Side-chain changes in a nanobody designed against a bacterial VRR-NUC domain protein

A leucine projecting from a helix of the target, a bacterial VRR-NUC domain protein, lay against CDR2 of the starting nanobody. The site took in this helix, the preceding loop and a nearby strand. All structures and binding outcomes described here were predicted by a model, not measured.

Target sequence: MRHGPEIRERVIEAHLVMRVRAAGGVAYKFTSPARRSVPDRIVIFPRRIVFVEVKRPGGTLTLAQAREHERLRALGCDVRMIDSRVAIDRFIAEIKS

Starting nanobody: DVQLVESGGGLVQPGGSLRLSCAASGFTSSLGTMSWFRQAPGKEREFIGAILTRFNSIYYAVSEKGRFTISRDNSKNTLYLQMNSLRPEDTAVYYCAANKEERVSSGEDYYDYWGQGTLVTVSS

Predicted structure:
Amino acid sequence: MRHGPEIRERVIEAHLVMRVRAAGGVAYKFTSPARRSVPDRIVIFPRRIVFVEVKRPGGTLTLAQAREHERLRALGCDVRMIDSRVAIDRFIAEIKS
Amino acid sequence: DVQLVESGGGLVQPGGSLRLSCAASGFTSSLGTMSWFRQAPGKEREFIGAILTRFNSIYYAVSEKGRFTISRDNSKNTLYLQMNSLRPEDTAVYYCAANKEERVSSGEDYYDYWGQGTLVTVSS
Repeated sequence: MRHGPEIRERVIEAHLVMRVRAAGGVAYKFTSPARRSVPDRIVIFPRRIVFVEVKRPGGTLTLAQAREHERLRALGCDVRMIDSRVAIDRFIAEIKS
Repeated sequence: DVQLVESGGGLVQPGGSLRLSCAASGFTSSLGTMSWFRQAPGKEREFIGAILTRFNSIYYAVSEKGRFTISRDNSKNTLYLQMNSLRPEDTAVYYCAANKEERVSSGEDYYDYWGQGTLVTVSS
């Protein structure tokens, strides 16, 4: 059964931006002119950078997105897929610990 | 239809290793994604990682810290989970899951096909 009806990706993304800001960070929109499958946001806290792909609840990564995530991870980047307010709250708690 | 059968579970001491297998049978040429999940007693199922079958591209859950390795034998339609440096908190029933689409989800509702699970117990 899919999780949570009708919550759009932009609602989840807005929650991320709000929670990151409240925790003392910034969540900039990330784009690369040459690469369409890069993660949606670069989340920055003091001495910590995390790429975040935001999805609606039950959302999925395409093959291109999954490969780009793994390419970035192979270069040492922290890359996450986040698809719920709960996952955002867990992410923020992890950052604060 | 597609059937998934996990095997390789058992009792292991902390620090040990196990290799789990998931044999896929039936109409397996249609599978786009195969994944491992686990469920510890009293907890929700937890995504471990997935393999996208066209290029065997592997995607791990962010919580995975490099102790587990996913691989696949294309000729036998068998998915593997190599687990090293096992800890008591790894005790769980381990599930294989699959879907026809070549997409990754950490949500269990995405996956249409599931195995019955194999129990891994890590205790001293």

Numbering runs sequentially along each chain, without an antibody scheme. Each design was made by changing the template, the best nanobody up to that point.

The first design carried V104L in CDR3, where Val104 had rested against target Leu61 and shared a backbone hydrogen bond with it. The change was computed to be unfavorable. No reliable binding pose emerged, so the cause could not be read from contacts.

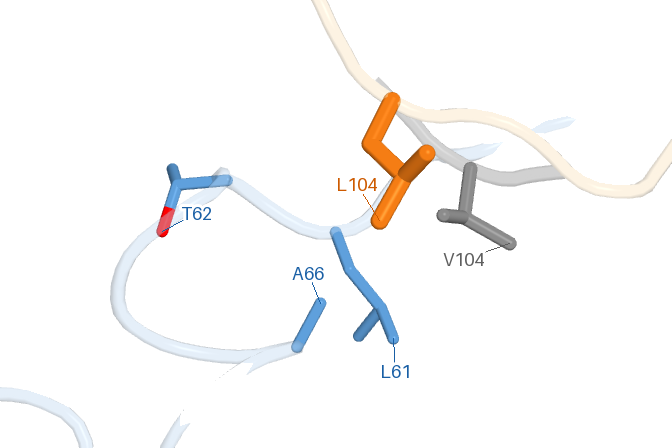
V104L near target Leu61, Thr62 and Ala66, with the old side chain gray, the new one orange and target residues blue. These views use one predicted model apiece and draw its polar contacts as dashes; the text counts only contacts that most of the models share.

The next design combined Y59M and Y110R. In CDR2, Tyr59 had contacted target Leu61, Ala66, His69, Glu70 and Arg73 and hydrogen-bonded to His69, while Tyr110 of CDR3 had lain on target Thr60. The calculation disfavored the pair. The complex was uncertain, and the effects of removing each ring could not be separated.

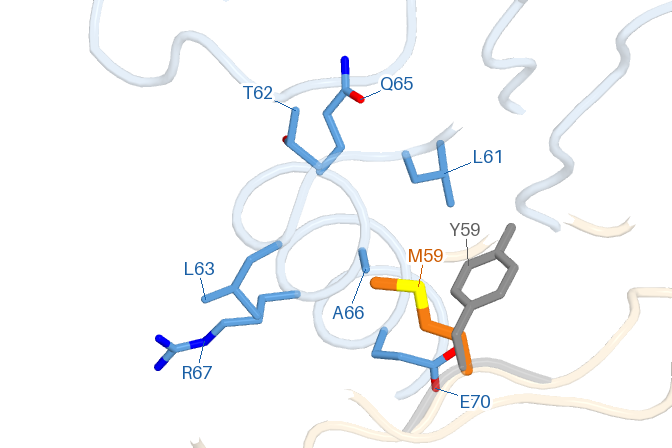
Y59M, overlaid on the template's pose, near target Leu61, Ala66 and Glu70.

Y59F removed only the hydroxyl of the tyrosine that had bonded to target His69. This design was expected to be a weaker binder. It could not be placed with confidence, but the result suggested that the hydroxyl helped anchor the ring.

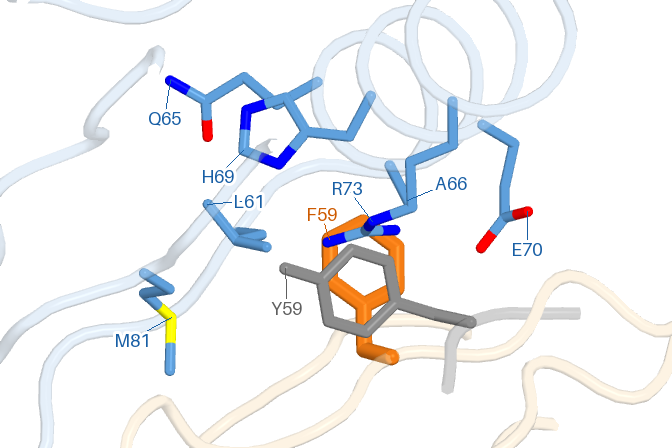
Y59F among target Leu61, Ala66, His69, Glu70 and Arg73.

R54L replaced a CDR2 arginine that had only grazed target Leu63. It was computed to be unfavorable. The model settled on no dependable pose, and the arginine's marginal contact did not explain the loss.

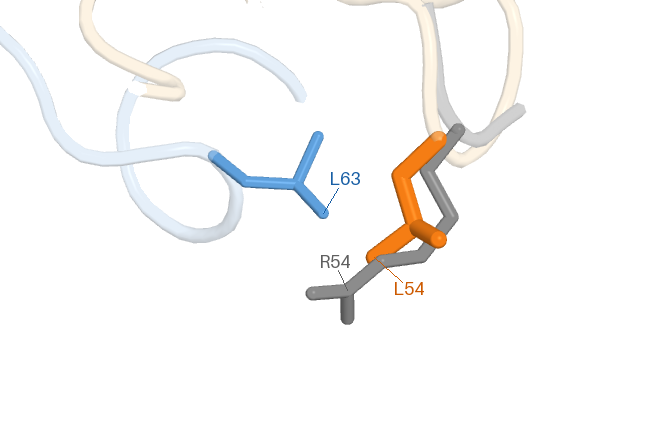
R54L, overlaid on the template's pose, beside target Leu63.

R103L and S106W were made together in CDR3. Arg103 had hydrogen-bonded to target Thr60 and stretched along Thr60, Leu61 and Thr62, whereas Ser106 had brushed target Met81 and Asp83. The design was disfavored by the calculation. Its placement was unreliable, and neither change could be singled out.

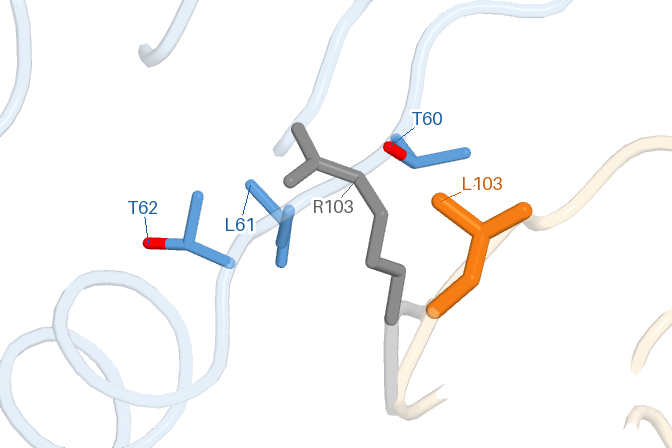
R103L, overlaid on the template's pose, near target Thr60, Leu61 and Thr62.

Y59R put a flexible, charged side chain in place of the ring seated against target Ala66 and His69. A weaker binder was expected. No trustworthy pose resulted; arginine can donate hydrogen bonds, but presumably could not reproduce the shape of tyrosine.

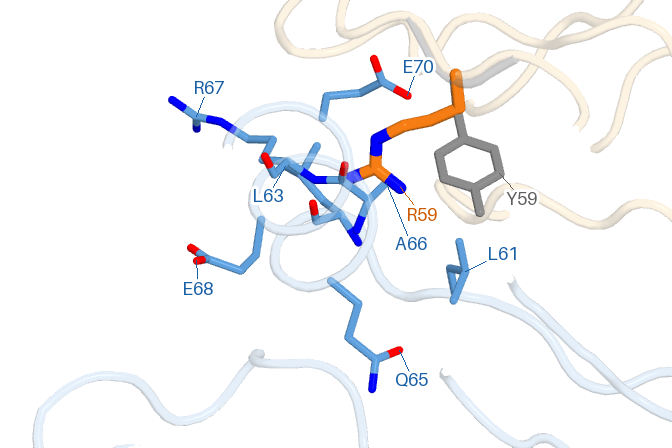
Y59R, overlaid on the template's pose, near target Ala66, Arg67 and Glu70.

L52F enlarged a CDR2 residue that had touched target Leu63. The change was computed to be favorable and entered the template. Phe52 reached target Thr62 and Ala66 as well as Leu63, and binder Ser57 gained a hydrogen bond to target Arg67. The broader ring probably buried more of the nonpolar surface at the start of the helix.

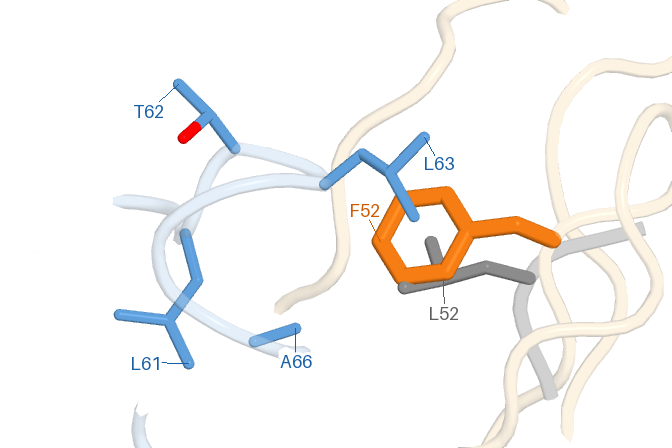
L52F beside target Thr62, Leu63 and Ala66.

S57F and D109N followed. Ser57 of CDR2 had bonded to target Arg67, while Asp109 of CDR3 had no stable target contact in this template. The calculation strongly favored the design, and both changes were carried forward. Phe57 spread across target Leu63, Ala66, Arg67 and Glu70, Asn109 skimmed target Arg2, and binder Val104 lost its packing against target Leu61. The ring offered a plausible source of gain, since even charged side chains have nonpolar stems to cover, although this design did not isolate it.

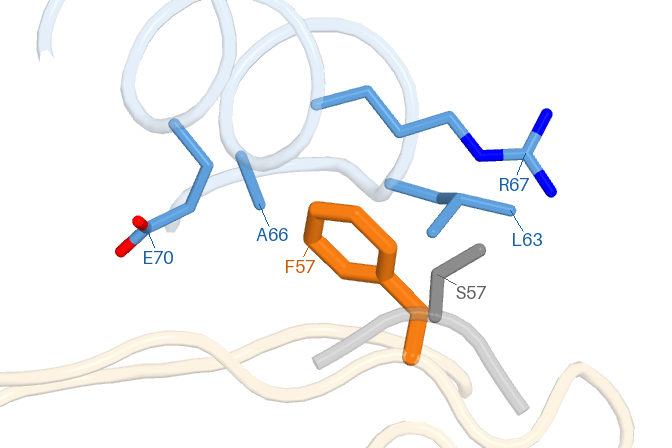
S57F beside target Leu63, Ala66, Arg67 and Glu70.

F57R exchanged that ring, which had covered the target helix from Leu63 to Glu70, for a cation. The design was expected to be a much weaker binder. Arg57 retained only target Leu63 and Arg67, and its charge lay close to that of Arg67, so repulsion probably compounded the lost packing.

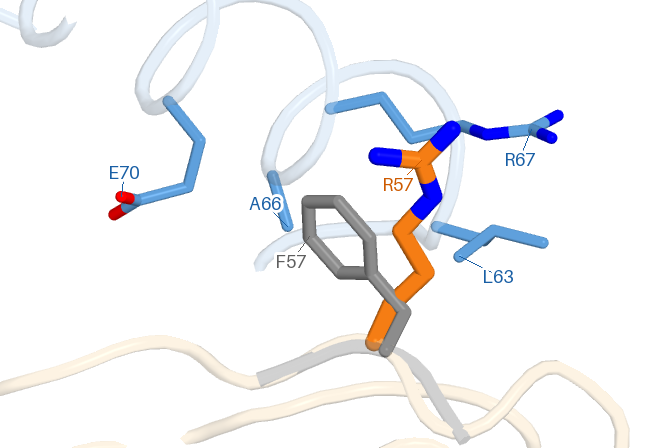
F57R beside target Leu63, Ala66, Arg67 and Glu70.

F52L was paired with V104I. Phe52 had covered target Thr62, Leu63 and Ala66, and Val104 had bonded through its backbone to target Leu61. The combination was computed to be unfavorable. Ile104 kept that bond and added packing on Leu61, but Leu52 reached only target Leu63, a loss that may have outweighed any gain.

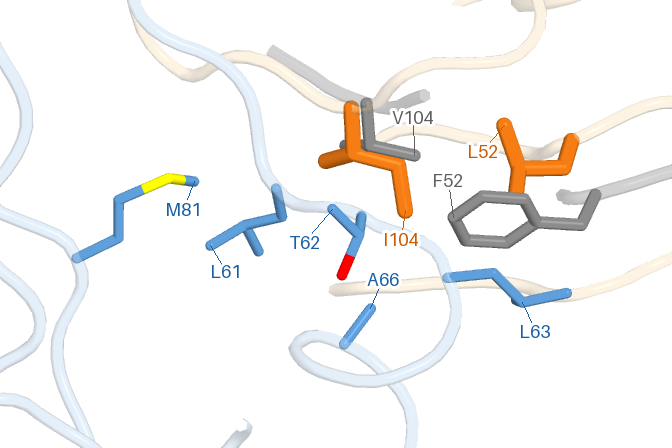
V104I and F52L near target Leu61, Thr62, Leu63 and Ala66.

S106G and Y110D altered CDR3, where Ser106 had hydrogen-bonded to target Asp83 and Tyr110 had leaned on target Thr60. The calculation strongly disfavored them. Gly106 scarcely reached target Met81, and Asp110 made only glancing contact with target Gly58 and Thr60. Hydrogen bonds from binder Arg103 to target Thr60 and from binder Ser105 to the backbone of target Gly59 also vanished, suggesting that CDR3 had loosened more widely.

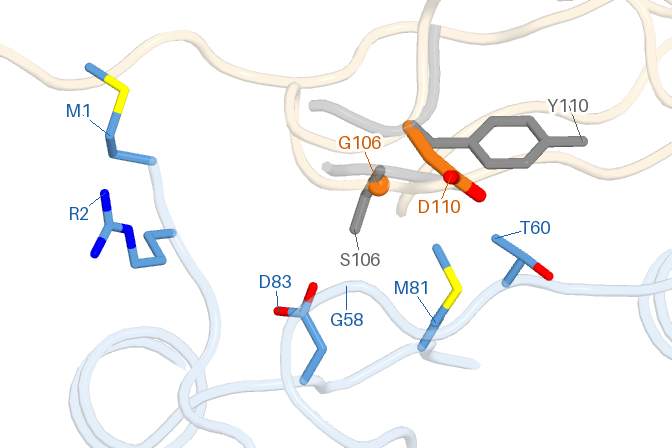
Y110D and S106G near target Gly58, Thr60, Met81 and Asp83.

Another design joined F52L to Y110F, changing the rings that had lain on the start of the target helix and on target Thr60, respectively. It was expected to bind more weakly. Phe110 stayed on Thr60 and binder Val104 regained packing on target Leu61, but Leu52 hardly met target Leu63. The smaller side chain at position 52 was again the likelier cause.

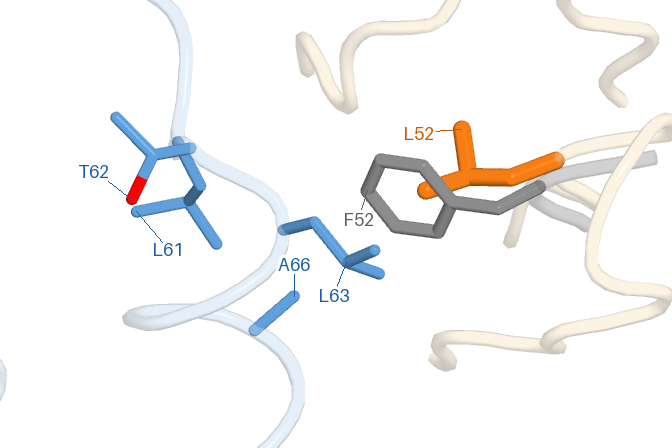
F52L beside target Thr62, Leu63 and Ala66.

S106L replaced the serine that had bonded to target Asp83. The change was favored by the calculation and joined the template. Leu106 settled against target Met81 and Asp83, and binder Ser105 gained a hydrogen bond to the backbone of target Gly58. Nonpolar contact with the methionine and a better-seated loop apparently more than repaid the lost bond.

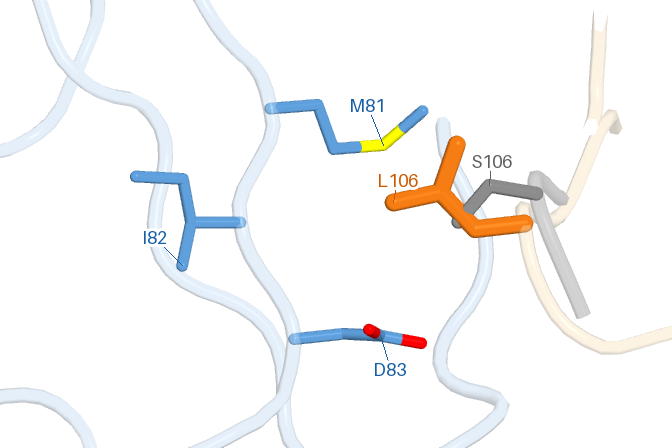
S106L beside target Met81, Ile82 and Asp83.

F57Y and R103Y were introduced together. Phe57 had contacted target Leu63, Ala66, Arg67 and Glu70, and Arg103 had both touched and hydrogen-bonded to target Thr60. The pair was computed to be highly unfavorable. Tyr57 kept the same partners, while Tyr103 lay on target Thr60 and Thr62 without the hydrogen bond, whose loss may have contributed.

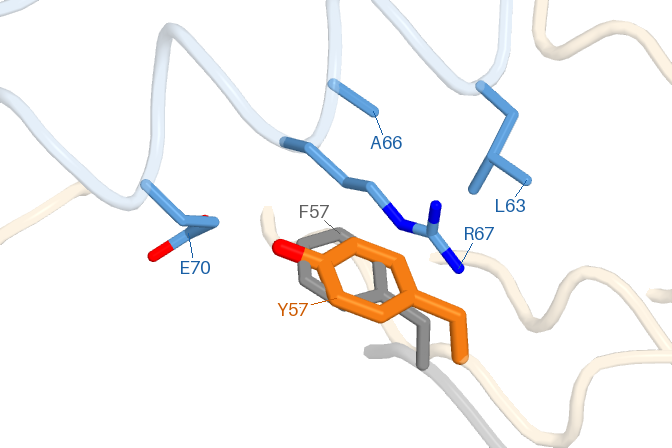
F57Y beside target Leu63, Ala66, Arg67 and Glu70.

F57Y alone added a hydroxyl to the ring on that helical patch. The calculation disfavored it. The contacts were unchanged and gave no explanation, although partly burying a hydroxyl can be costly. The milder loss implied that R103Y had added a penalty in the preceding design.

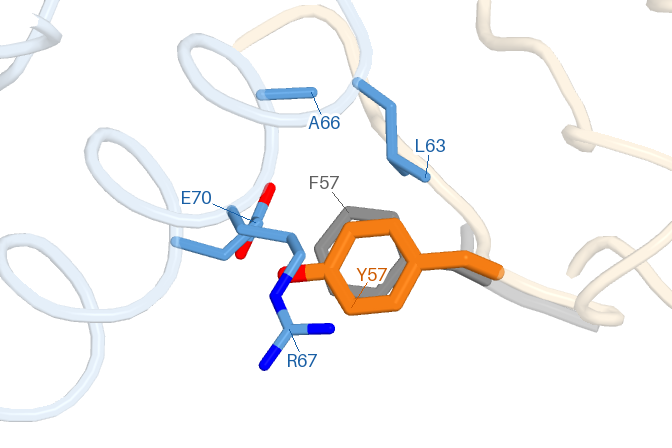
F57Y near target Leu63, Ala66, Arg67 and Glu70.

Y59I substituted a short, branched side chain for the tyrosine that had spanned target Leu61 and the helix, bonding to His69. A much weaker binder was expected. Ile59 made only faint contact with target Leu61 and Ala66, and binder Tyr60 lost its backbone hydrogen bond to target Arg73. Isoleucine seemed too short to fill the site.

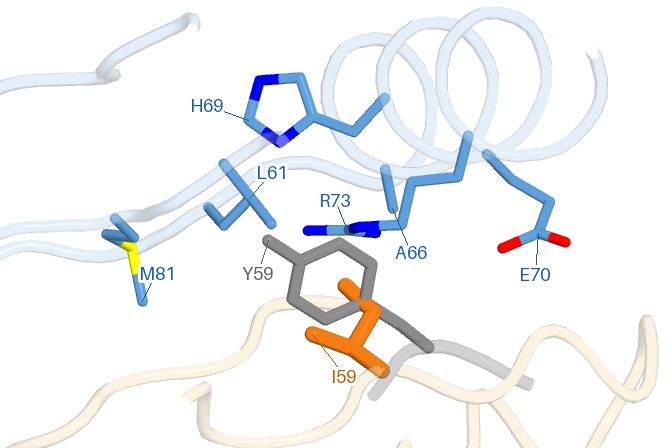
Y59I among target Leu61, Ala66, His69, Glu70 and Arg73.

F57S restored the original serine in place of the ring lying between target Leu63 and Glu70. The reversion was computed to be unfavorable. Ser57 again bonded to target Arg67, and binder Tyr59 picked up target Met81, but these apparently did not replace the ring's packing. This supported a contribution from S57F to the earlier paired gain.

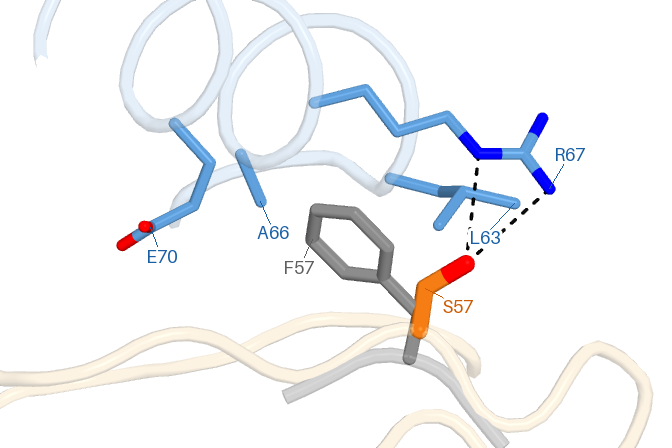
F57S beside target Leu63, Ala66, Arg67 and Glu70.

F52Q was combined with Y59F. Phe52 had rested on target Thr62, Leu63 and Ala66, and Tyr59 had bonded to target His69. The design was strongly disfavored by the calculation. No credible pose was found; Y59F had been unfavorable alone in an earlier template, but the share due to glutamine remained unknown.

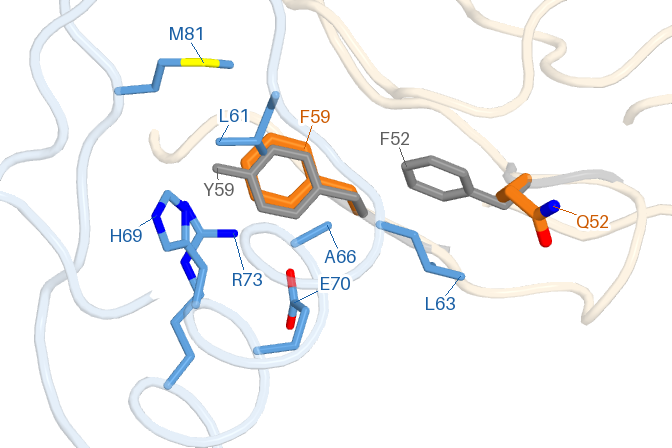
Y59F and F52Q, overlaid on the template's pose, near target Leu63, Ala66 and His69.

F55W enlarged a CDR2 ring that had contacted target Leu63. The change was computed to be roughly neutral and was not kept. Trp55 likewise met only Leu63, so its extra surface appeared to go unused.

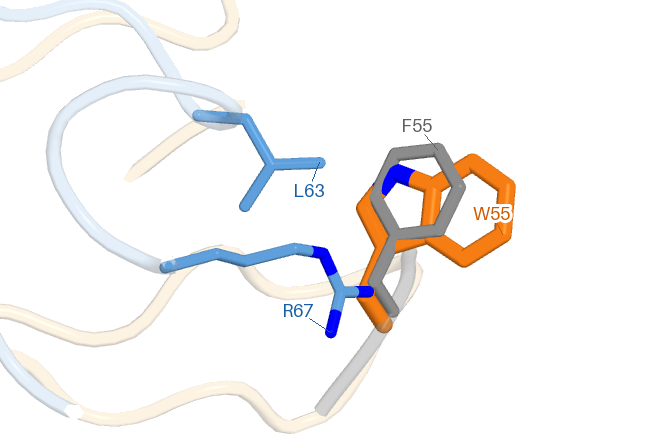
F55W beside target Leu63 and Arg67.

The best design carried L52F, S57F, S106L and D109N. Its interface was predicted with confidence, and it was expected to be a much stronger binder than the starting nanobody.

Final nanobody: DVQLVESGGGLVQPGGSLRLSCAASGFTSSLGTMSWFRQAPGKEREFIGAIFTRFNFIYYAVSEKGRFTISRDNSKNTLYLQMNSLRPEDTAVYYCAANKEERVSLGENYYDYWGQGTLVTVSS

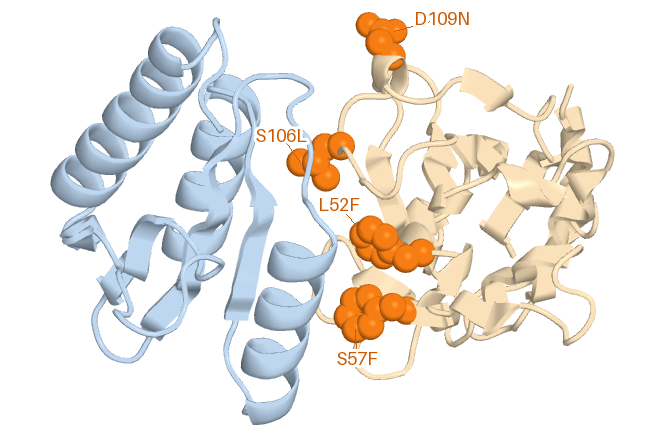
The final complex, with the target pale blue, the binder pale orange and side chains that differ from the start as orange spheres.

Overall, the predictions favored an aromatic CDR2 face over the target helix from Leu63 to Arg73. Binder position 59 called for tyrosine, whose ring filled the site and whose hydroxyl could bond to target His69. Positions 52 and 57 did best with phenylalanine around target Leu63 and Ala66, and position 55 accepted phenylalanine or tryptophan. In CDR3, the favored arrangement placed Arg103 and Tyr110 on target Thr60, bonded Val104 and Ser105 to the backbone of the target loop, and set Leu106 against target Met81; the value of Asn109 was never isolated. The predictions argued against replacing Tyr59, using smaller or more polar residues at 52 or 57, putting leucine at 54 or 104, bringing positive charge near target Arg67, or giving up the hydrogen bonds to the target loop.